# Nanobody edits against a Rokubacteria PARP-type domain-containing protein

The target is a PARP-type domain-containing protein from Candidatus Rokubacteria bacterium.

Target sequence: MDTQALRILIRKKIRKKLDDGSLPHGSASTVWWSPGDGETCDACGMTITKGQLLMDGAARVGRGDWSVQFHVACFEVWNEERRTRKTA

Starting nanobody, numbered sequentially along the chain: EVQLVESGGGLVRAGGSLRLSCAASLRSDTSGNQAMGWFRQDPGKEREFVAAIQGIIGSTSYPDSVKGRFTISKDNARNAVYLQMNNLKPEDTAVYYCAVGAYFEGDNEAQLYWGQGTQVTVSS

Predicted complex (target, then binder):
């Protein structure tokens, strides 16, 4: 599967998770970068491997923070989609 | 408002060295807990993590593929980040992108910004 097709699939998954409340709509309040070590990406559900960068952050949700861990590409798509998709 | 400009790419023989530079125009309302880094990309592939430096202390991270050959550093006064690439190999050939992850207190939001890229070509 090429990069373009993969990005389309990732976007579809993220949209569904934003719509059903499985991902936050609030902006990320922190930015932390580290090499992956087998973490599960909160957006696509796939592994963040040692050759990839883990983007670790906290999104604001009401009175607290929602910890998120993403691939770089997944963070970009989530950040785009959360801005354009309204909360119900 | 935020701009990243890469320079220093070019053609080099295997075993050679290059130093990439990235000048960042960041907003004054950043928290100072920024992440800056370098990624590289072949056409049709995802960007590959190459080096990151973050925080005021300047903690660095590298994947195994470049560890020991590449060094990231920054100049906080100039908001600049550098990538020293030594012992270059043909597989290091790619477009190299500077990236900044920054939190802006005025917007209460973290953002990821990319430069336009600089080509590095390593010939046999």
């Amino acid at each position: 599967m090429d990069t373009q097709a993969l990005r389309i699939l990732i976007r579809k998954k993220i949209r569904k998770k934003l719509d059903d409340g499985s991902l936050p709509h609030g902006s990320a309040s922190t930015v932390w970068w580290s090499p992956g070590d087998g973490e599960t990406c909160d957006a696509c559900g796939m592994t963040i491997t040692k050759g990839q960068l883990l983007m670790d952050g906290a999104a604001r949700v009401g009175r607290g923070d929602w910890s998120v861990q993403f691939h770089v590409a997944c963070f970009e798509v989530w950040n785009e989609e959360r801005r354009t998709r309204k909360t119900a | 408002e935020v701009q990243l400009v890469e320079s220093g790419g070019g053609l080099v023989r295997a075993g050679g060295s290059l130093r990439l530079s990235c000048a960042a125009s960041l907003r004054s309302d950043t928290s100072g807990n920024q992440a800056m880094g370098w990624f590289r990309q072949d056409p049709g592939k995802e960007r590959e993590f190459v080096a990151a430096i973050q925080g005021i202390i300047g903690s660095t991270s590298y994947p195994d593929s470049v560890k020991g050959r590449f060094t990231i550093s920054k100049d906080n006064a100039r908001n600049a980040v550098y990538l020293q690439m030594n012992n270059l190999k043909p597989e290091d050939t790619a477009v190299y992108y500077c990236a900044v992850g920054a939190y802006f207190e005025g917007d209460n939001e973290a953002q990821l910004y990319w430069g336009q890229g600089t080509q590095v070509t390593v010939s046999s």

All structures and outcomes here are computed predictions, and none has been tested by experiment.

## CDR3 against the target's hydrophobic face

The first design puts tyrosine in place of the binder's Leu112, a CDR3 residue lying against the target's Trp33, Met55, Phe75 and Glu76. The result is a large predicted loss, and the complex cannot be modelled reliably. A rigid aromatic ring is probably too bulky here.

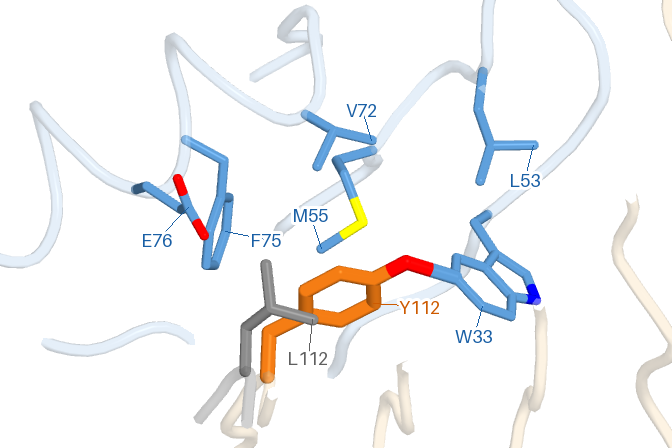
Tyrosine in place of Leu112 near target Trp33, Met55, Phe75 and Glu76, with the old side chain gray, the new one orange and the target blue. Here and below, any dashes link polar atoms that lie close in one sampled model; the text goes by what most predictions agree on, which may be fewer bonds.

The next design has alanine in place of Leu112 and valine in place of CDR1's Ala35, which touches target Trp33. It too suffers a large predicted loss, with no dependable binding geometry. Alanine may leave a cavity, or valine may crowd the tryptophan, but the two effects cannot be separated.

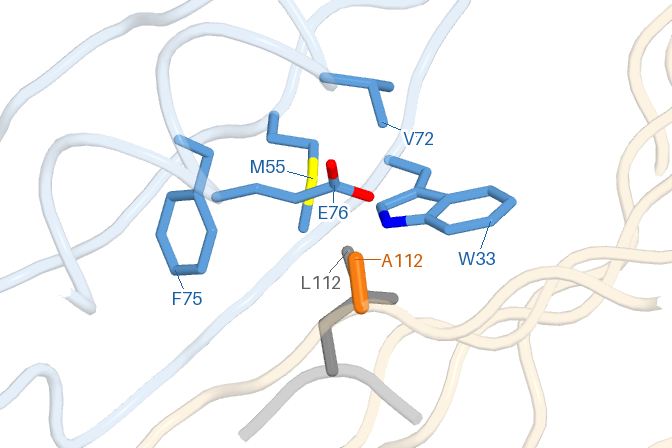
Alanine in place of Leu112, with target Trp33, Met55, Phe75 and Glu76.

Leucine in place of Gly101 adds a side chain where CDR3 only grazes target Trp33. This brings a predicted gain, and the design becomes the parent sequence, the basis for further edits. Leu101 meets the target's Val31, Trp33 and Met55, probably burying hydrophobic surface that glycine leaves uncovered. The gain comes even though binder Leu112 loses touch with Met55 and Phe75, and binder Asn108 loses a backbone hydrogen bond to target Ser27.

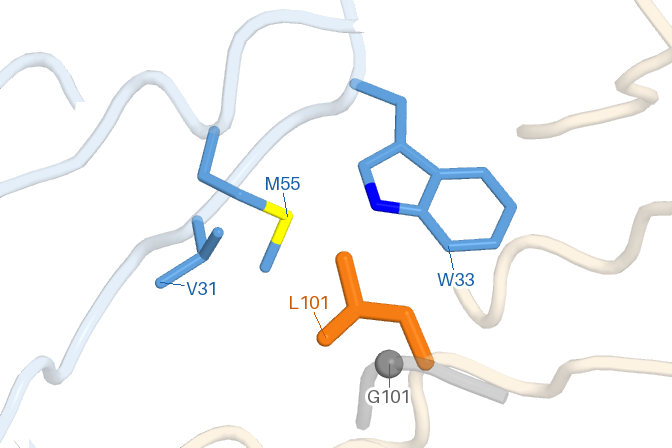
Leucine in place of Gly101, with target Val31, Trp33 and Met55.

Isoleucine is then tried in place of Leu112, which now rests on only the target's Trp33 and Glu76. A predicted gain follows, making this the parent sequence. Ile112 contacts Met55, Phe75 and Glu76, while the binder's Tyr103 and Asn108 gain hydrogen bonds to target Arg60 and Asn108 recovers its bond to Ser27. Isoleucine is the same size as leucine but branches nearer the backbone, a shape that may fit better alongside Leu101.

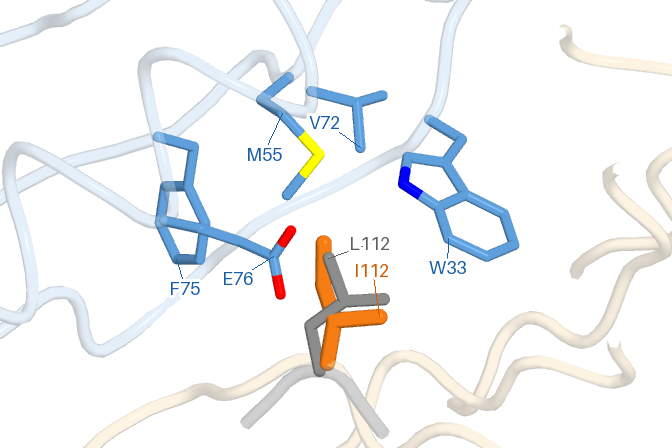
Isoleucine in place of Leu112, with target Trp33, Met55, Phe75 and Glu76.

Another design carries phenylalanine in place of Leu101, whose target contacts are now Val31, Trp32, Trp33 and Met55. The outcome is a predicted loss. The ring reaches Phe75 but gives up Trp32, and target Arg60 loses hydrogen bonds to binder Tyr103 and the Asn108 backbone. The extra bulk may shift the loop.

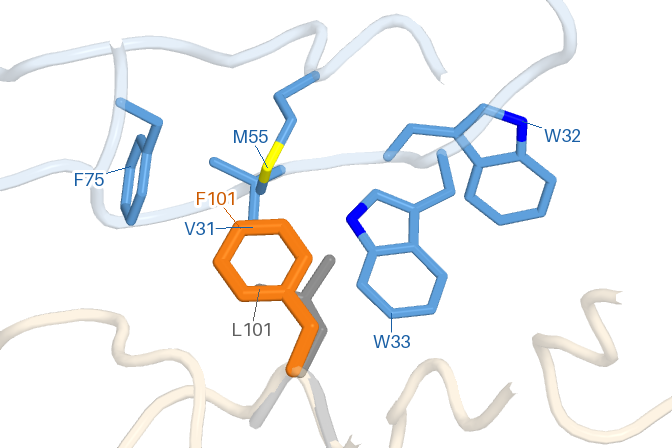
Phenylalanine in place of Leu101, with target Val31, Trp32, Trp33, Met55 and Phe75.

## The polar edge of CDR3 and the surroundings of target Trp33

Two CDR3 edits come together: lysine in place of Asn108 and glutamine in place of Glu109. The asparagine hydrogen-bonds to target Ser27 and Arg60, and the glutamate forms salt bridges with Arg82 and Arg83. The pair gives a predicted loss. Lys108 keeps only the backbone bond to Ser27, and Gln109 trades the salt bridges for hydrogen bonds to Arg82 and the Ala28 backbone, plus some packing. Both edits make the loop more positive near target arginines, so either could be responsible.

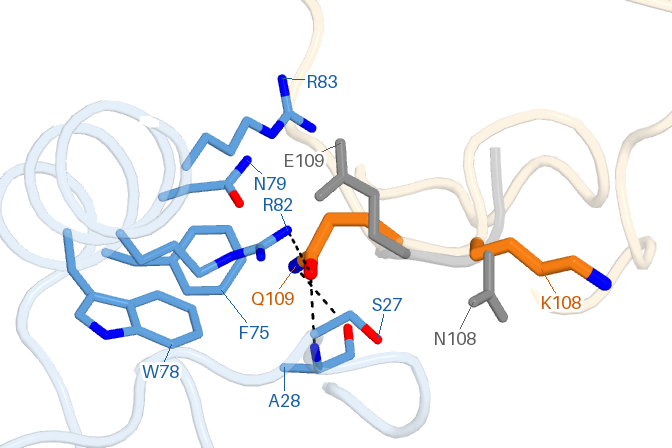
Lysine in place of Asn108 and glutamine in place of Glu109, with target Ser27, Ala28, Asn79, Arg82 and Arg83.

The following design combines arginine in place of Gln54 with glutamate in place of Leu101. Gln54, in CDR2, lies against target Trp32 and Trp33 and hydrogen-bonds to the Trp33 backbone, while Leu101 covers both tryptophans, Val31 and Met55. The predicted loss is large, and no credible complex emerges. Burying charge on this nonpolar surface is probably costly, though neither edit can be singled out.

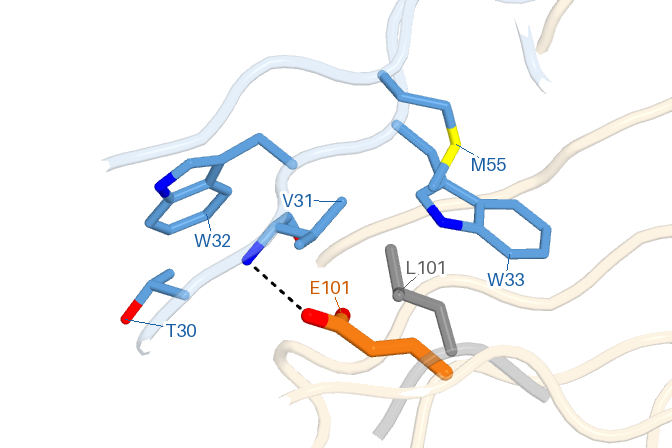
Glutamate in place of Leu101, with target Val31, Trp32, Trp33 and Met55.

Glutamate in place of Gly37 alters a CDR1 position that just brushes target Trp33. This design shows a large predicted loss and has no trustworthy bound structure. The glycine's slight contact probably conceals a tight space, unable to hold a long, charged side chain.

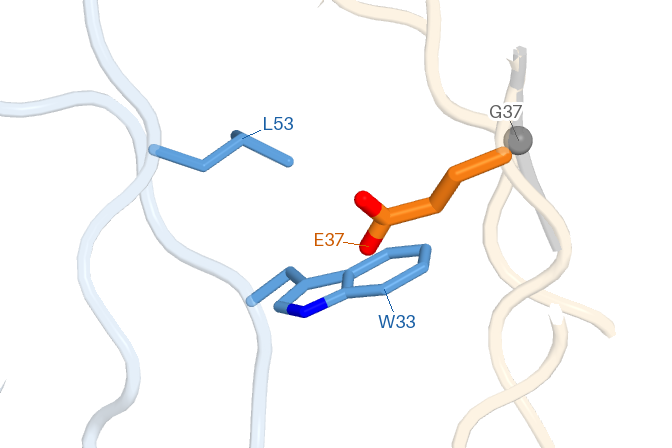
Glutamate in place of Gly37, laid onto the parent sequence's pose, with target Trp33 and Leu53.

Back in CDR3, serine goes in place of Asn108, the hydrogen-bonding partner of target Ser27 and Arg60. A predicted loss results. Ser108 only skims the target's Ala28 and Ser29, and binder Tyr103 also loses its bond to Arg60. Serine is polar but may be too short to stand in for the amide.

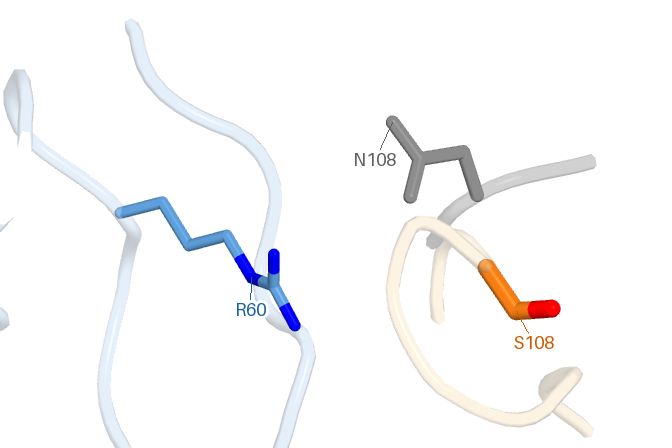
Serine in place of Asn108, with target Arg60.

One design pairs glycine in place of Ala52 with proline in place of Ala110. Ala52, in CDR2, touches target Trp33, while Ala110, in CDR3, touches Val31 and makes backbone hydrogen bonds to Ala28 and Asn79. Together the edits cause a large predicted loss. Gly52 has no lasting target contact. Pro110 sits against Ala28 and Phe75 and keeps the Asn79 bond, but the backbone pairing with Ala28 disappears, as expected for a residue with no amide hydrogen. Framework contacts also rearrange, and either edit may drive the loss.

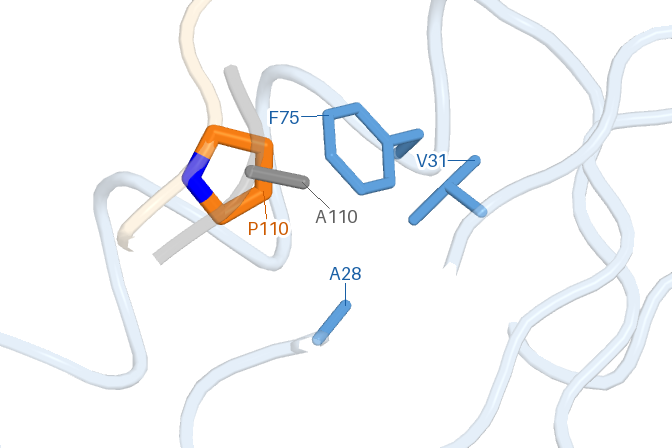
Proline in place of Ala110, with target Ala28, Val31 and Phe75.

Aspartate in place of Asn108 keeps the shape of the residue bonded to target Ser27 and Arg60 while adding a negative charge. It registers as a predicted loss. Asp108 forms a salt bridge with Arg60, but the position's backbone hydrogen bonds vanish, as does the bond from binder Tyr103. Charge pairing apparently cannot make up for the arrangement that asparagine supports.

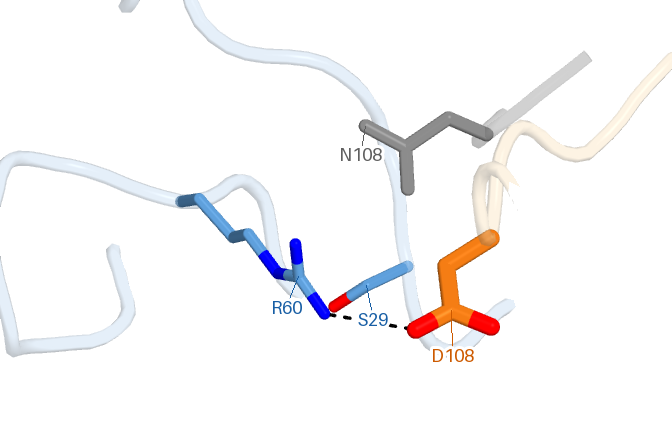
Aspartate in place of Asn108, with target Ser29 and Arg60.

## CDR2 and CDR1 along the target's strands

A CDR2 design has isoleucine in place of Ala52, which touches target Trp33, and asparagine in place of Ser61, which scarcely reaches Pro35. It yields a predicted gain and becomes the parent sequence. Ile52 spans Trp33 and Leu53, and Asn61 settles against Pro35. Elsewhere, binder Phe49 picks up target Gly51 and Ile112 picks up Trp33. Fuller coverage of this surface is the likely benefit, although the credit belongs to the two edits jointly.

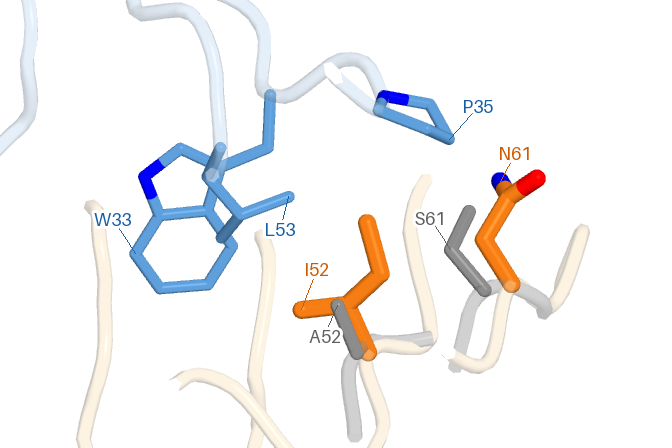
Isoleucine in place of Ala52 and asparagine in place of Ser61, with target Trp33, Pro35 and Leu53.

Next comes asparagine in place of Gly37, at the fringe of target Trp33. The design incurs a large predicted loss. Asn37 does pack against Trp33, but binder Gln54 stops doing so, Leu101 loses target Trp32 and Phe49 loses Gly51. Since a neutral side chain fares poorly here, as a charged one does, lack of room is the likely common cause.

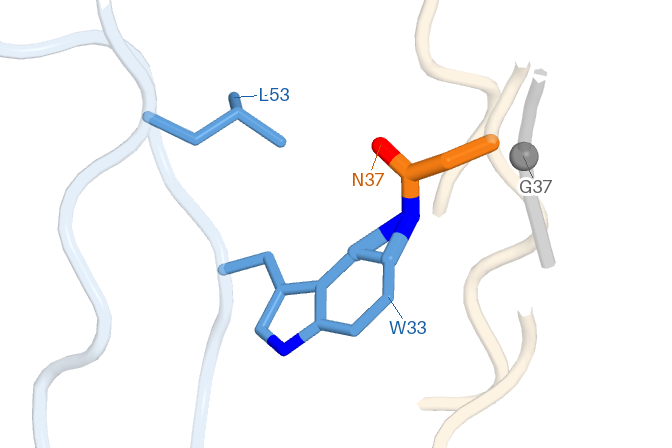
Asparagine in place of Gly37, with target Trp33 and Leu53.

## CDR3 side chains and their polar partners

Valine in place of Asn108 puts a nonpolar residue at the position that hydrogen-bonds to target Ser27 and Arg60. The edit leads to a predicted loss. Val108 makes only glancing contact with Ser27, Ala28 and Ser29. Every replacement at this position loses the backbone bond to Arg60, which suggests that asparagine helps set the local loop shape.

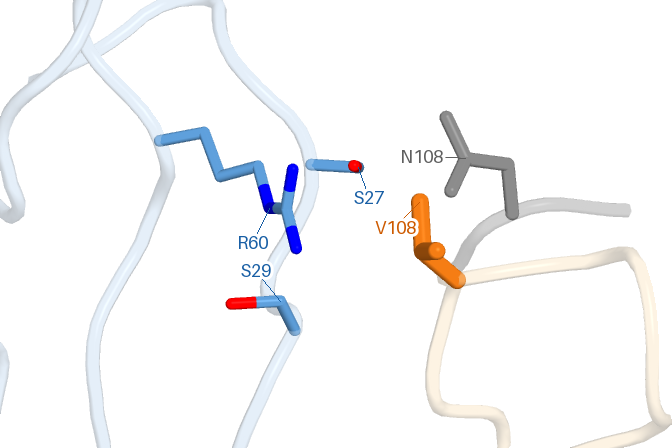
Valine in place of Asn108, with target Ser27, Ser29 and Arg60.

A further design has asparagine in place of Ile112, which contacts the target's Trp33, Met55, Phe75 and Glu76. Here there is a predicted loss. Asn112 hydrogen-bonds to Trp33 and Glu76 and still touches Met55, but leaves Phe75. Nearby, binder Ala110 loses target Val31 and Asn79, and Gln111 loses its bond to Arg83. The new hydrogen bonds seem a poor exchange for snug aliphatic packing.

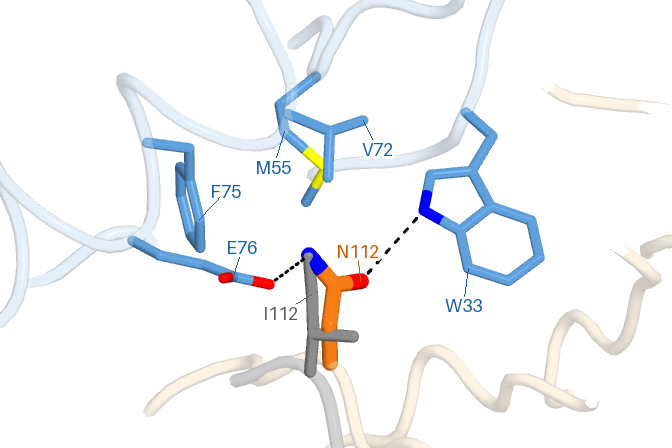
Asparagine in place of Ile112, with target Trp33, Met55, Phe75 and Glu76.

Valine is also tried in place of Tyr103, which rests on target Ser29 and hydrogen-bonds to Arg60. The prediction is essentially unchanged, and the parent sequence is retained. Val103 keeps the Ser29 contact without the Arg60 bond, and binder Gln111 loses its bond to Arg83. The tyrosine's hydrogen bond therefore appears dispensable, and its disappearance probably does not explain the earlier predicted losses.

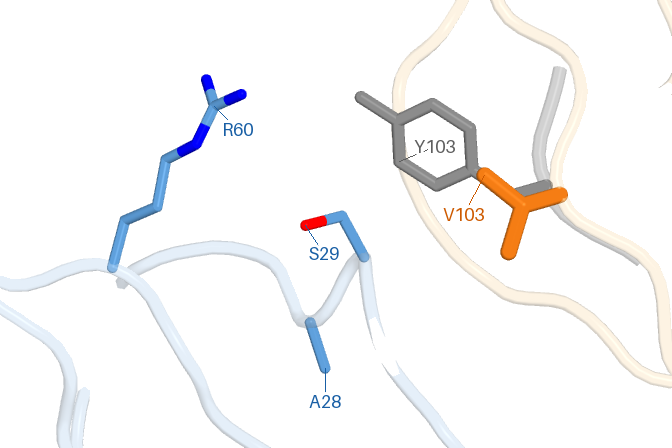
Valine in place of Tyr103, with target Ala28, Ser29 and Arg60.

## The complete interface

The best design carries isoleucine in place of Ala52, asparagine in place of Ser61, leucine in place of Gly101 and isoleucine in place of Leu112. Its interface is confidently modelled and represents a large predicted gain over the starting nanobody.

Final sequence: EVQLVESGGGLVRAGGSLRLSCAASLRSDTSGNQAMGWFRQDPGKEREFVAIIQGIIGSTNYPDSVKGRFTISKDNARNAVYLQMNNLKPEDTAVYYCAVLAYFEGDNEAQIYWGQGTQVTVSS

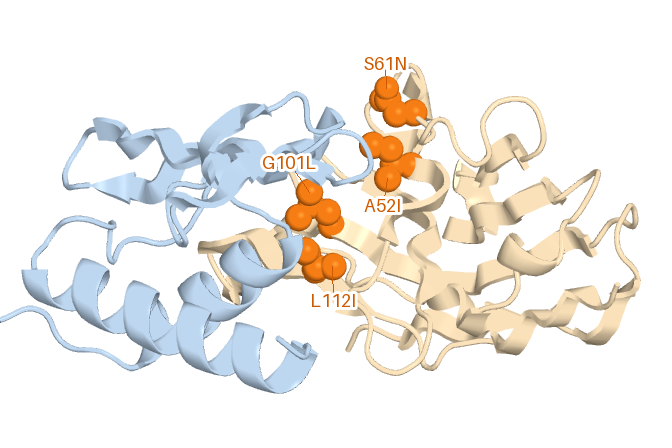
The whole final complex, with the target pale blue, the binder pale orange and the side chains that differ from the start as orange spheres.

The predictions favor a binder that surrounds target Trp33 and its neighbors Val31, Leu53, Met55 and Phe75 with medium-sized aliphatic side chains. Leucine suits binder position 101 and isoleucine suits 112, while isoleucine at 52 helps in combination with asparagine at 61. Ala35, Phe39, Phe49 and Gln54 complete the binder's cover of this face, and Trp114 hydrogen-bonds to target Glu76, though none is tested alone.

At the polar edge, the predictions favor keeping the binder's Asn108 beside target Ser27 and Arg60. Less directly, they support Glu109 against Arg82 and Arg83, and a residue at 110 whose backbone can pair with Ala28. Position 103 accepts valine as readily as tyrosine.

The modelled outcomes argue against aromatic rings at binder positions 101 and 112, a polar residue at 112, and probably added charge on the hydrophobic face. They also favor leaving Gly37 alone, since even a side chain that gains contact with target Trp33 can cost its neighbors theirs.